Designing a minibinder for the acidic loops of a cupredoxin domain-containing protein

How do you get a grip on a surface made of loops and crowded with carboxylates? This site on a cupredoxin domain-containing protein mixes aspartates and a glutamate with small polar and nonpolar residues. Covering a charged group costs it water, so a binder has to offer something in return. Every structure and binding outcome here comes from computation, with nothing measured in a lab.

Target sequence: MAATHTVTMNDDFFDPQSITIPVHDSILWINRGGDDHTTTSDSPGWDSGVVHPGGSFMHQFDTPGTFPYHCEIHAAVMKGTVVVTP

Starting binder, 80 residues: GSSSSAADEAELRALGRKAGRGEMTLADFPRFLELLDRTGLRMSDRAIRANIEAQPPEVQAYMRRKHEEFKRRRAARAAQ

Predicted structure:
């Protein structure tokens, strides 16, 4: 059974910044800050659109790899990485 | 309308990426602030200052003035 892992979006960082999950697991991003945020892969993959404070976005990862991502509102400083293991 | 909102958000996010690269022009910054108002996106003054500080030094004074005007406009609306 696949599991769900949590990453929080804060003003202006992801926590944890880097997360490692097994393939076929999901990440739930939760916005616990006061600003709007996105979680958006650097390469084509996922894009939450705007996630308001208290909102969330979930994505299942079905391909192993390393997936850097960012917040498009705070792109200079707000970056993270998802590592998906086989 | 909703199509205008989607286009505004797309433009705002493109300007956000440009700000992240330190590549905003003088015209880009007032447009970015206008789009924050038009979209209703929540971005703190601290975060806006960080965008200014990522730009070349020669444009920062202008951008700070525009940010102060934006803050005054928001404060005036909140008082009504």
């Amino acid at each position: 059974m696949a599991a769900t892992h949590t990453v929080t979006m804060n003003d202006d960082f992801f926590d944890p910044q880097s997360i490692t999950i097994p393939v076929h697991d999901s990440i739930l991003w939760i916005n616990r800050g006061g600003d709007d945020h996105t979680t958006t892969s650097d390469s084509p993959g996922w894009d939450s659109g705007v996630v308001h404070p208290g909102g969330s976005f979930m994505h299942q990862f079905d391909t192993p790899g390393t997936f850097p991502y960012h917040c498009e509102i705070h792109a200079a400083v707000m970056k993270g990485t998802v590592v998906v293991t086989p | 309308g909703s199509s205008s909102s989607a286009a505004d958000e797309a433009e705002l996010r493109a300007l956000g990426r440009k700000a992240g690269r330190g590549e905003m022009t003088l015209a880009d910054f007032p447009r970015f602030l206008e789009l924050l108002d038009r979209t209703g996106l929540r971005m703190s003054d601290r975060a806006i200052r960080a965008n200014i500080e990522a730009q070349p030094p020669e444009v920062q004074a202008y951008m700070r003035r525009k940010h102060e005007e934006f803050k005054r406009r928001r404060a005036a609306r909140a008082a009504q």

At the start, the binder's first helix presents Arg13 and Arg17 to the target's Glu72. A binder loop from Leu41 to Ser44 lies along target Asp35, Asp36, Val50, Ile73 and His74, and binder Arg46, in the third helix, pairs with target Asp12. Substitutions are always in the binder, and each round is compared with the baseline, the best design so far.

1. R13H with L41E is predicted to weaken binding greatly, so the starting design remains the baseline. In it, Arg13 hydrogen-bonds to target Thr40 and forms salt bridges with Asp47 and Glu72, while Leu41 rests against target Asp36, Val50 and Ile73. The variant has no reliable bound structure. Histidine is shorter and mostly neutral, and glutamate brings negative charge to a partly greasy, partly acidic spot, so either could be responsible.

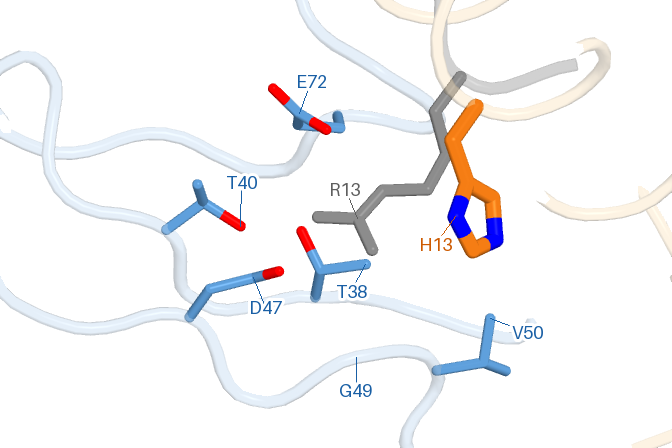
R13H overlaid on the baseline pose near target Thr40, Asp47 and Glu72, with the old side chain in gray, the new one in orange and target residues in blue. In every panel, a dashed line is a polar contact in that particular model; a bond that most other predictions lack is treated as absent in the text.

2. R42K with N51H is expected to give a stronger binder, and becomes the baseline. Lys42 keeps the loop's backbone hydrogen bonds to target Asp36 and its contact with Asp35, though it loses arginine's packing against Asp36 and Pro53. In the third helix, Asn51 only grazed target Ile73, whereas His51 hydrogen-bonds to its backbone. That bond plausibly outweighs the losses, which include a bond from binder Ser44 to target Asp35, but neither substitution is tested alone.

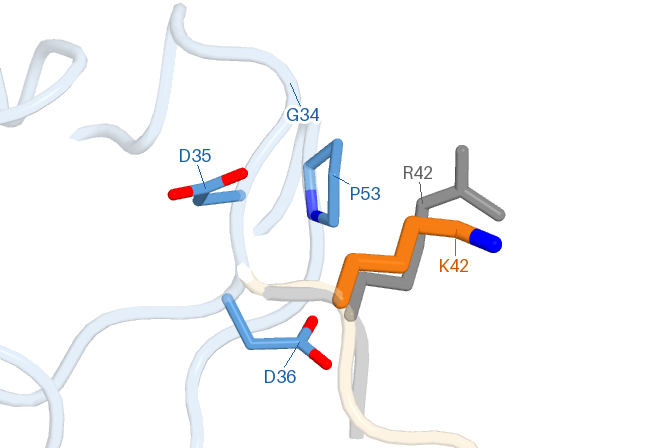
R42K beside target Asp35, Asp36 and Pro53.

3. L41Y is predicted to weaken binding sharply and is dropped. Leucine touches target Asp36 and Val50 in this baseline; tyrosine touches Val50 and Ile73, and binder Ser44 regains its bond to Asp35. These contacts do not explain such a large loss. A rigid, hydroxyl-tipped ring may simply fit this spot poorly.

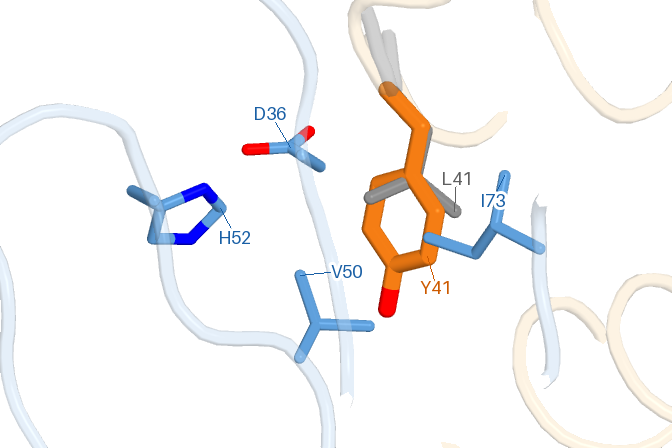
L41Y among target Asp36, Val50, His52 and Ile73.

4. L41I is predicted to strengthen binding and is carried forward. The side chain shifts from target Asp36 and Val50 to Val50 and Ile73, while binder Lys42 settles against Asp36 and Ser44 recovers its bond to Asp35. Tyrosine reached the same partners, which suggests that shape matters here. A compact, branched hydrocarbon may fit the nonpolar patch while helping the neighboring loop residues sit well.

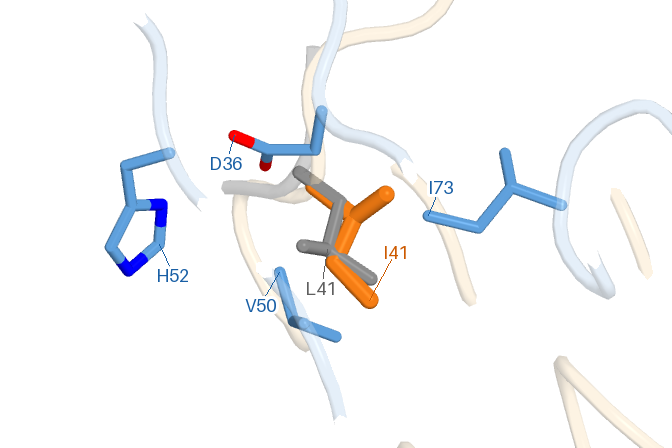
L41I with target Asp36, Val50, His52 and Ile73.

5. With K42L and A47H, the design is expected to be a much weaker binder, and the baseline stands. Lys42 had lain against target Asp35 and Asp36, and binder Ala47 just brushed target Asp12, Asp35 and His74. No convincing complex emerges. Removing a positive charge beside the aspartates could hurt, as could forcing a ring into the space of a methyl group.

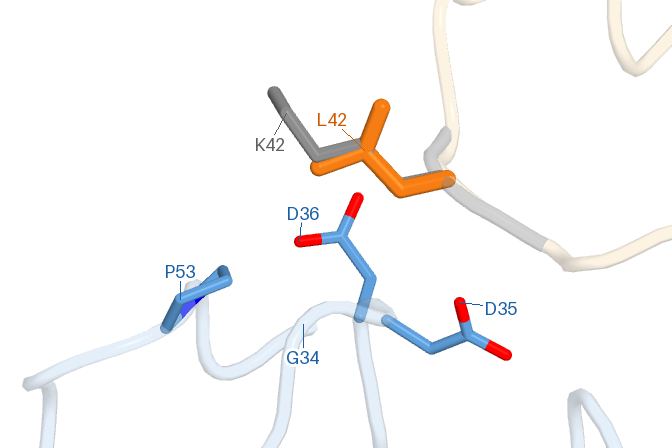
K42L near target Gly34, Asp35, Asp36 and Pro53.

6. R13E plus A50S is predicted to weaken binding severely, so neither is kept. The model cannot place this variant with confidence. Glutamate would face target Asp47 and Glu72, turning arginine's salt bridges into repulsion. That seems a likelier cause than the added hydroxyl at binder position 50, which only skims target Ala76 and Val77, though the two are not separated.

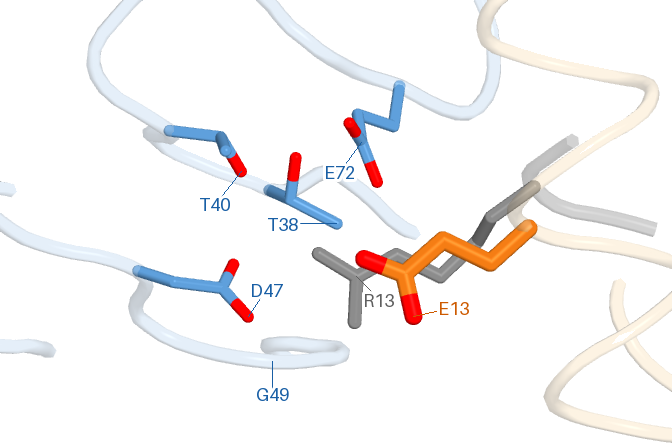
R13E superimposed on the baseline pose beside target Thr40, Asp47 and Glu72.

7. R21N and K42A together are expected to make a weaker binder and are set aside. Binder position 21 has no steady contact before or after. Ala42 keeps the backbone bonds to target Asp36 and still touches Asp35, but no longer packs against Asp36. The backbone pairing therefore survives without a long side chain. The decline may reflect lost packing or the removal of two positive charges near an acidic target.

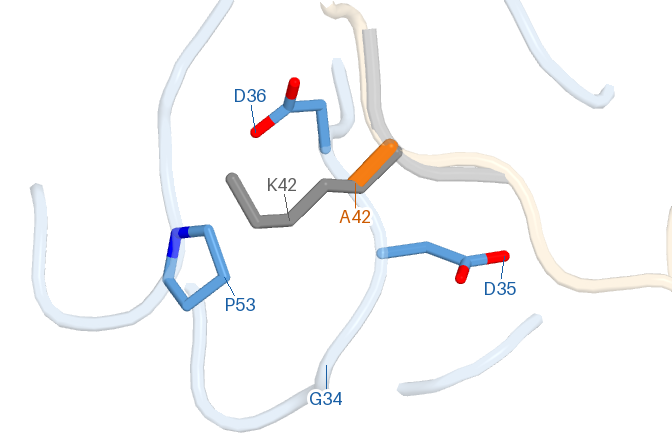
K42A next to target Asp35, Asp36 and Pro53.

8. G20A with I41V is predicted to weaken binding, leaving the baseline unchanged. Ala20, in the first helix, makes real contact with target Ala75 and Ala76, which glycine hardly reached. Val41 keeps target Ile73 but trades Val50 for Asp36. Valine may be slightly too small for the patch, or the new methyl at position 20 may crowd the target.

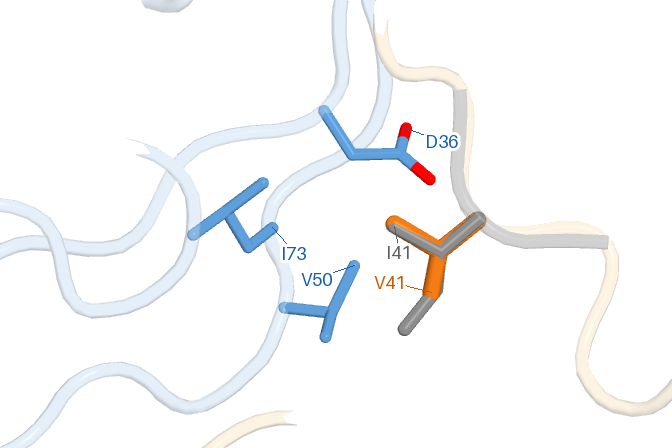
I41V beside target Asp36, Val50 and Ile73.

9. Combining R17N and I41H is expected to yield a far weaker binder, and the pair is discarded. Arg17 had packed against target Glu72 and formed a salt bridge with it, while Ile41 covered target Val50 and Ile73. No dependable pose remains. Asparagine lacks arginine's reach and charge, and histidine puts a polar ring on a nonpolar patch, so both are suspects.

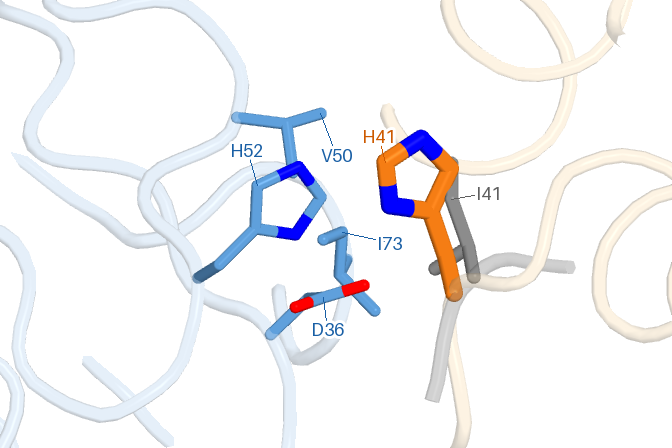
I41H laid over the baseline pose among target Asp36, Val50, His52 and Ile73.

10. E9T, S44A and F70W together are predicted to strengthen binding, and all three enter the baseline. Ala44 gives up serine's side-chain bond to target Asp35 but retains the backbone bond, and binder Arg46 gains a salt bridge with target Asp11. Thr9 only grazes target Val50, as glutamate did, and position 70 in the fourth helix still makes no steady contact. The new salt bridge and the removal of a negative charge are both plausible contributors, but no single substitution can take the credit.

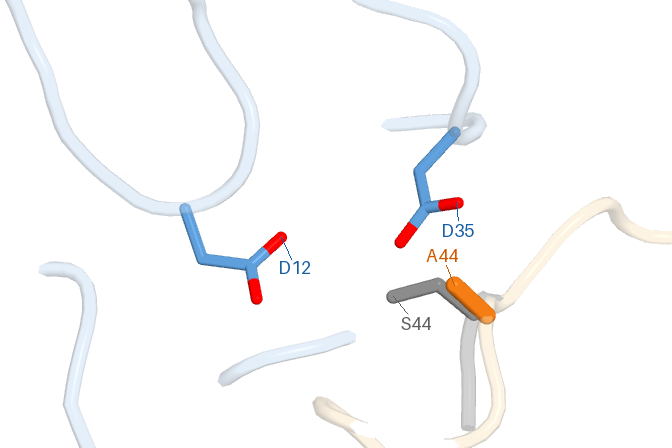
S44A near target Asp12 and Asp35.

11. A44I with A54I is predicted to weaken binding substantially and is not adopted. Ile44 adds packing against target Asp35, and binder Ile54 and His51 both meet target Ala76. However, binder Lys42 loses target Pro53, and Arg46 exchanges its packing and salt bridge with target Asp11 for a backbone hydrogen bond. The extra bulk seems to disturb more valuable interactions than it creates.

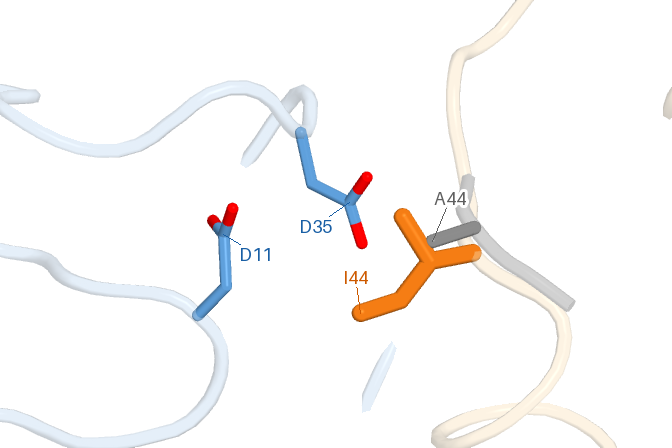
A44I with target Asp11 and Asp35.

12. The set M43L, A44R and A54E is expected to make a much weaker binder, so the baseline holds. Met43 had nestled against target Ile73 and His74, Ala44 had bonded through its backbone to target Asp35, and Ala54 had sat at the edge of target Ala76. The variant's placement is uncertain. Leucine may not follow methionine's flexible path, arginine may be too large despite its charge, and glutamate adds acid near an acidic site.

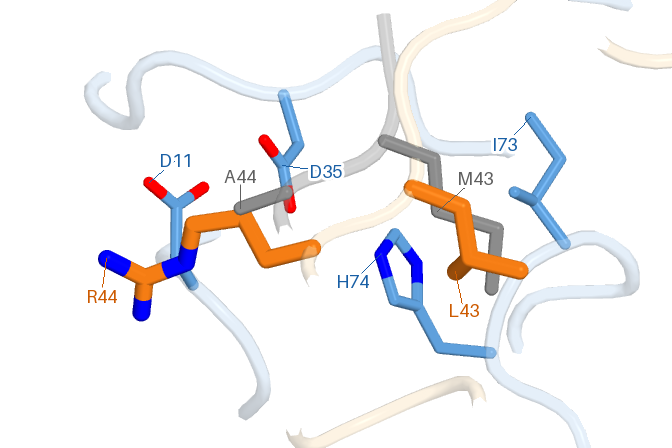
M43L and A44R near target Asp11, Asp35, Ile73 and His74.

13. For R13N with R17W, the prediction is a steep drop in binding, and both are rejected. No trustworthy complex is found. The arginines had shared target Glu72, with Arg13 also reaching Thr40 and Asp47. Neither replacement can form a salt bridge, so the first helix probably loses its electrostatic anchor.

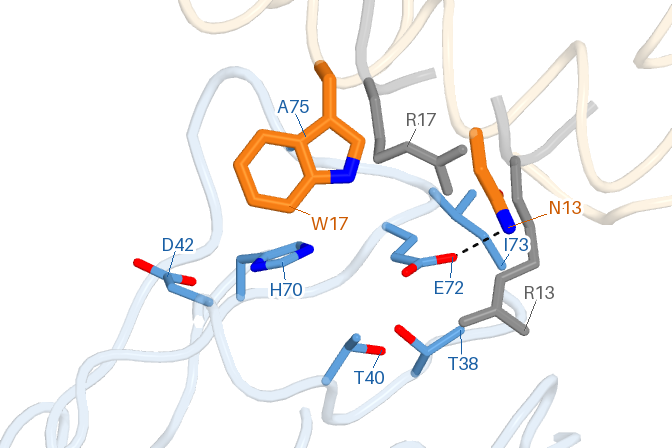
R13N and R17W around target Thr40, His70, Glu72 and Ile73.

14. K42E with A44Q is predicted to weaken binding heavily and goes no further. These positions had supplied backbone bonds to target Asp36 and Asp35, with Lys42 also touching Pro53, but the variant lacks a well-defined binding mode. Glutamate probably repels the aspartates, and glutamine may crowd position 44.

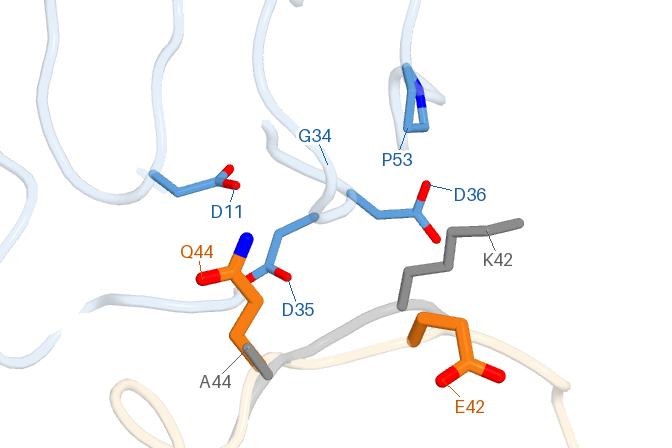
K42E and A44Q overlaid on the baseline pose near target Asp11, Asp35, Asp36 and Pro53.

15. With R49E, H51K and E53K, a far weaker binder is expected, and the baseline is retained. Lys51 preserves histidine's bond to the backbone of target Ile73, and binder positions 49 and 53 still lack steady contacts. Elsewhere, binder Arg13 loses its packing against target Glu72, and Ile41 moves from target Asp36 and Ile73 to Val50. The interface may have shifted, but these contacts do not clearly account for the size of the loss.

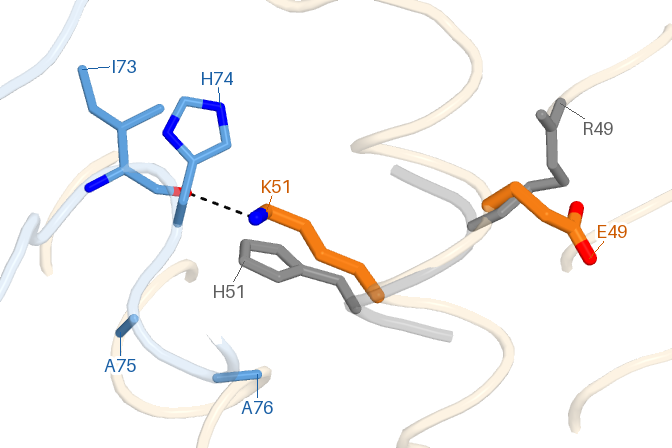
H51K and R49E, shown with target Ile73, His74, Ala75 and Ala76.

16. A50I with A54T is predicted to leave binding about the same, so the baseline is not replaced. Ile50 only skims target Ala76 and Val77, as alanine did, while Thr54 makes firmer contact with Ala76. This edge of the interface appears to tolerate these larger side chains without rewarding them.

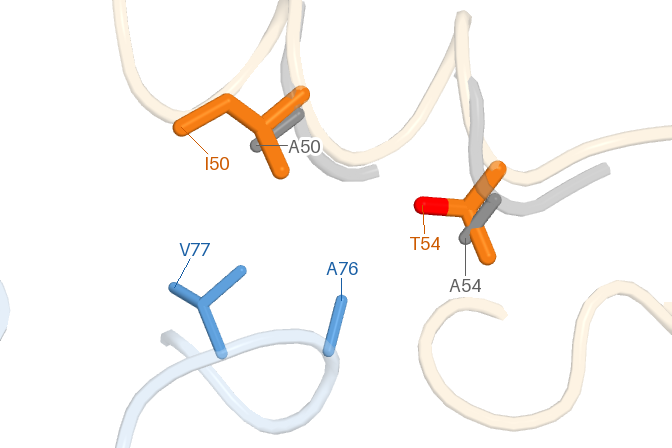
A50I and A54T beside target Ala76 and Val77.

17. I41H paired with A47Y is expected to produce a much weaker binder and is not kept. In this baseline, Ile41 lies against target Asp36 and Ile73, and binder Ala47 sits close to target Asp12, Asp35 and His74. The variant cannot be positioned reliably. As in earlier rounds, a ring at either position accompanies a large predicted loss, although their separate effects here are unknown.

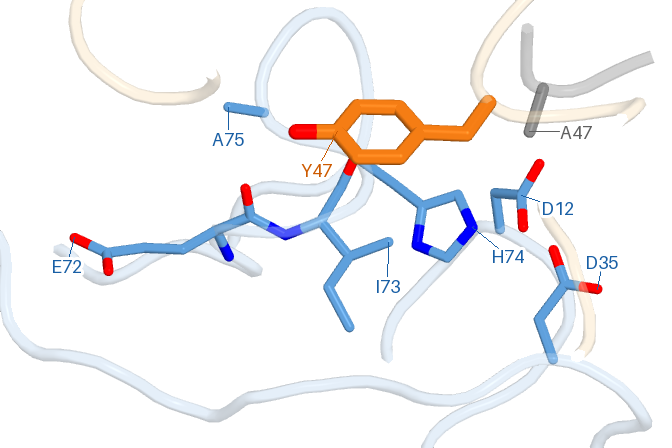
A47Y superimposed on the baseline pose near target Asp12, Asp35, Ile73 and His74.

The best design overall comes from round 10 and carries E9T, L41I, R42K, S44A, N51H and F70W. It is predicted to bind far more strongly than the starting design, with a confidently modelled interface.

Final sequence: GSSSSAADTAELRALGRKAGRGEMTLADFPRFLELLDRTGIKMADRAIRAHIEAQPPEVQAYMRRKHEEWKRRRAARAAQ

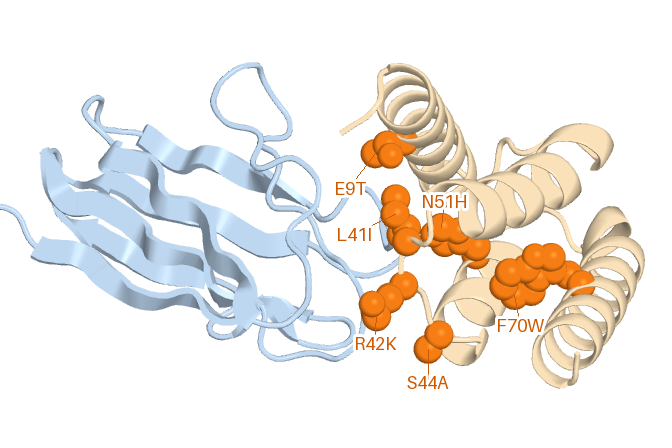
The whole final complex, with the target in pale blue, the binder in pale orange and side chains that differ from the start as orange spheres.

The predictions favor a binder that meets this target's acids with well-placed positive charges. Arg13 serves target Thr40, Asp47 and Glu72, Arg17 shares Glu72, and Arg46 pairs with target Asp11, Asp12 and Asp35. The binder loop bonds through its backbone to target Asp35 and Asp36, with lysine favored at position 42 and a small residue at 44. The nonpolar patch around target Ile73 suits isoleucine at binder position 41, the best-isolated preference, with Met43 alongside and His51 bonding to the Ile73 backbone.

The predictions disfavor removing the first helix's interface arginines, placing acids at binder positions 13, 41 or 42, putting rings at 41 or 47, and adding bulk at 44. Apart from tyrosine at 41, these warnings come from combined substitutions, so they are less certain position by position.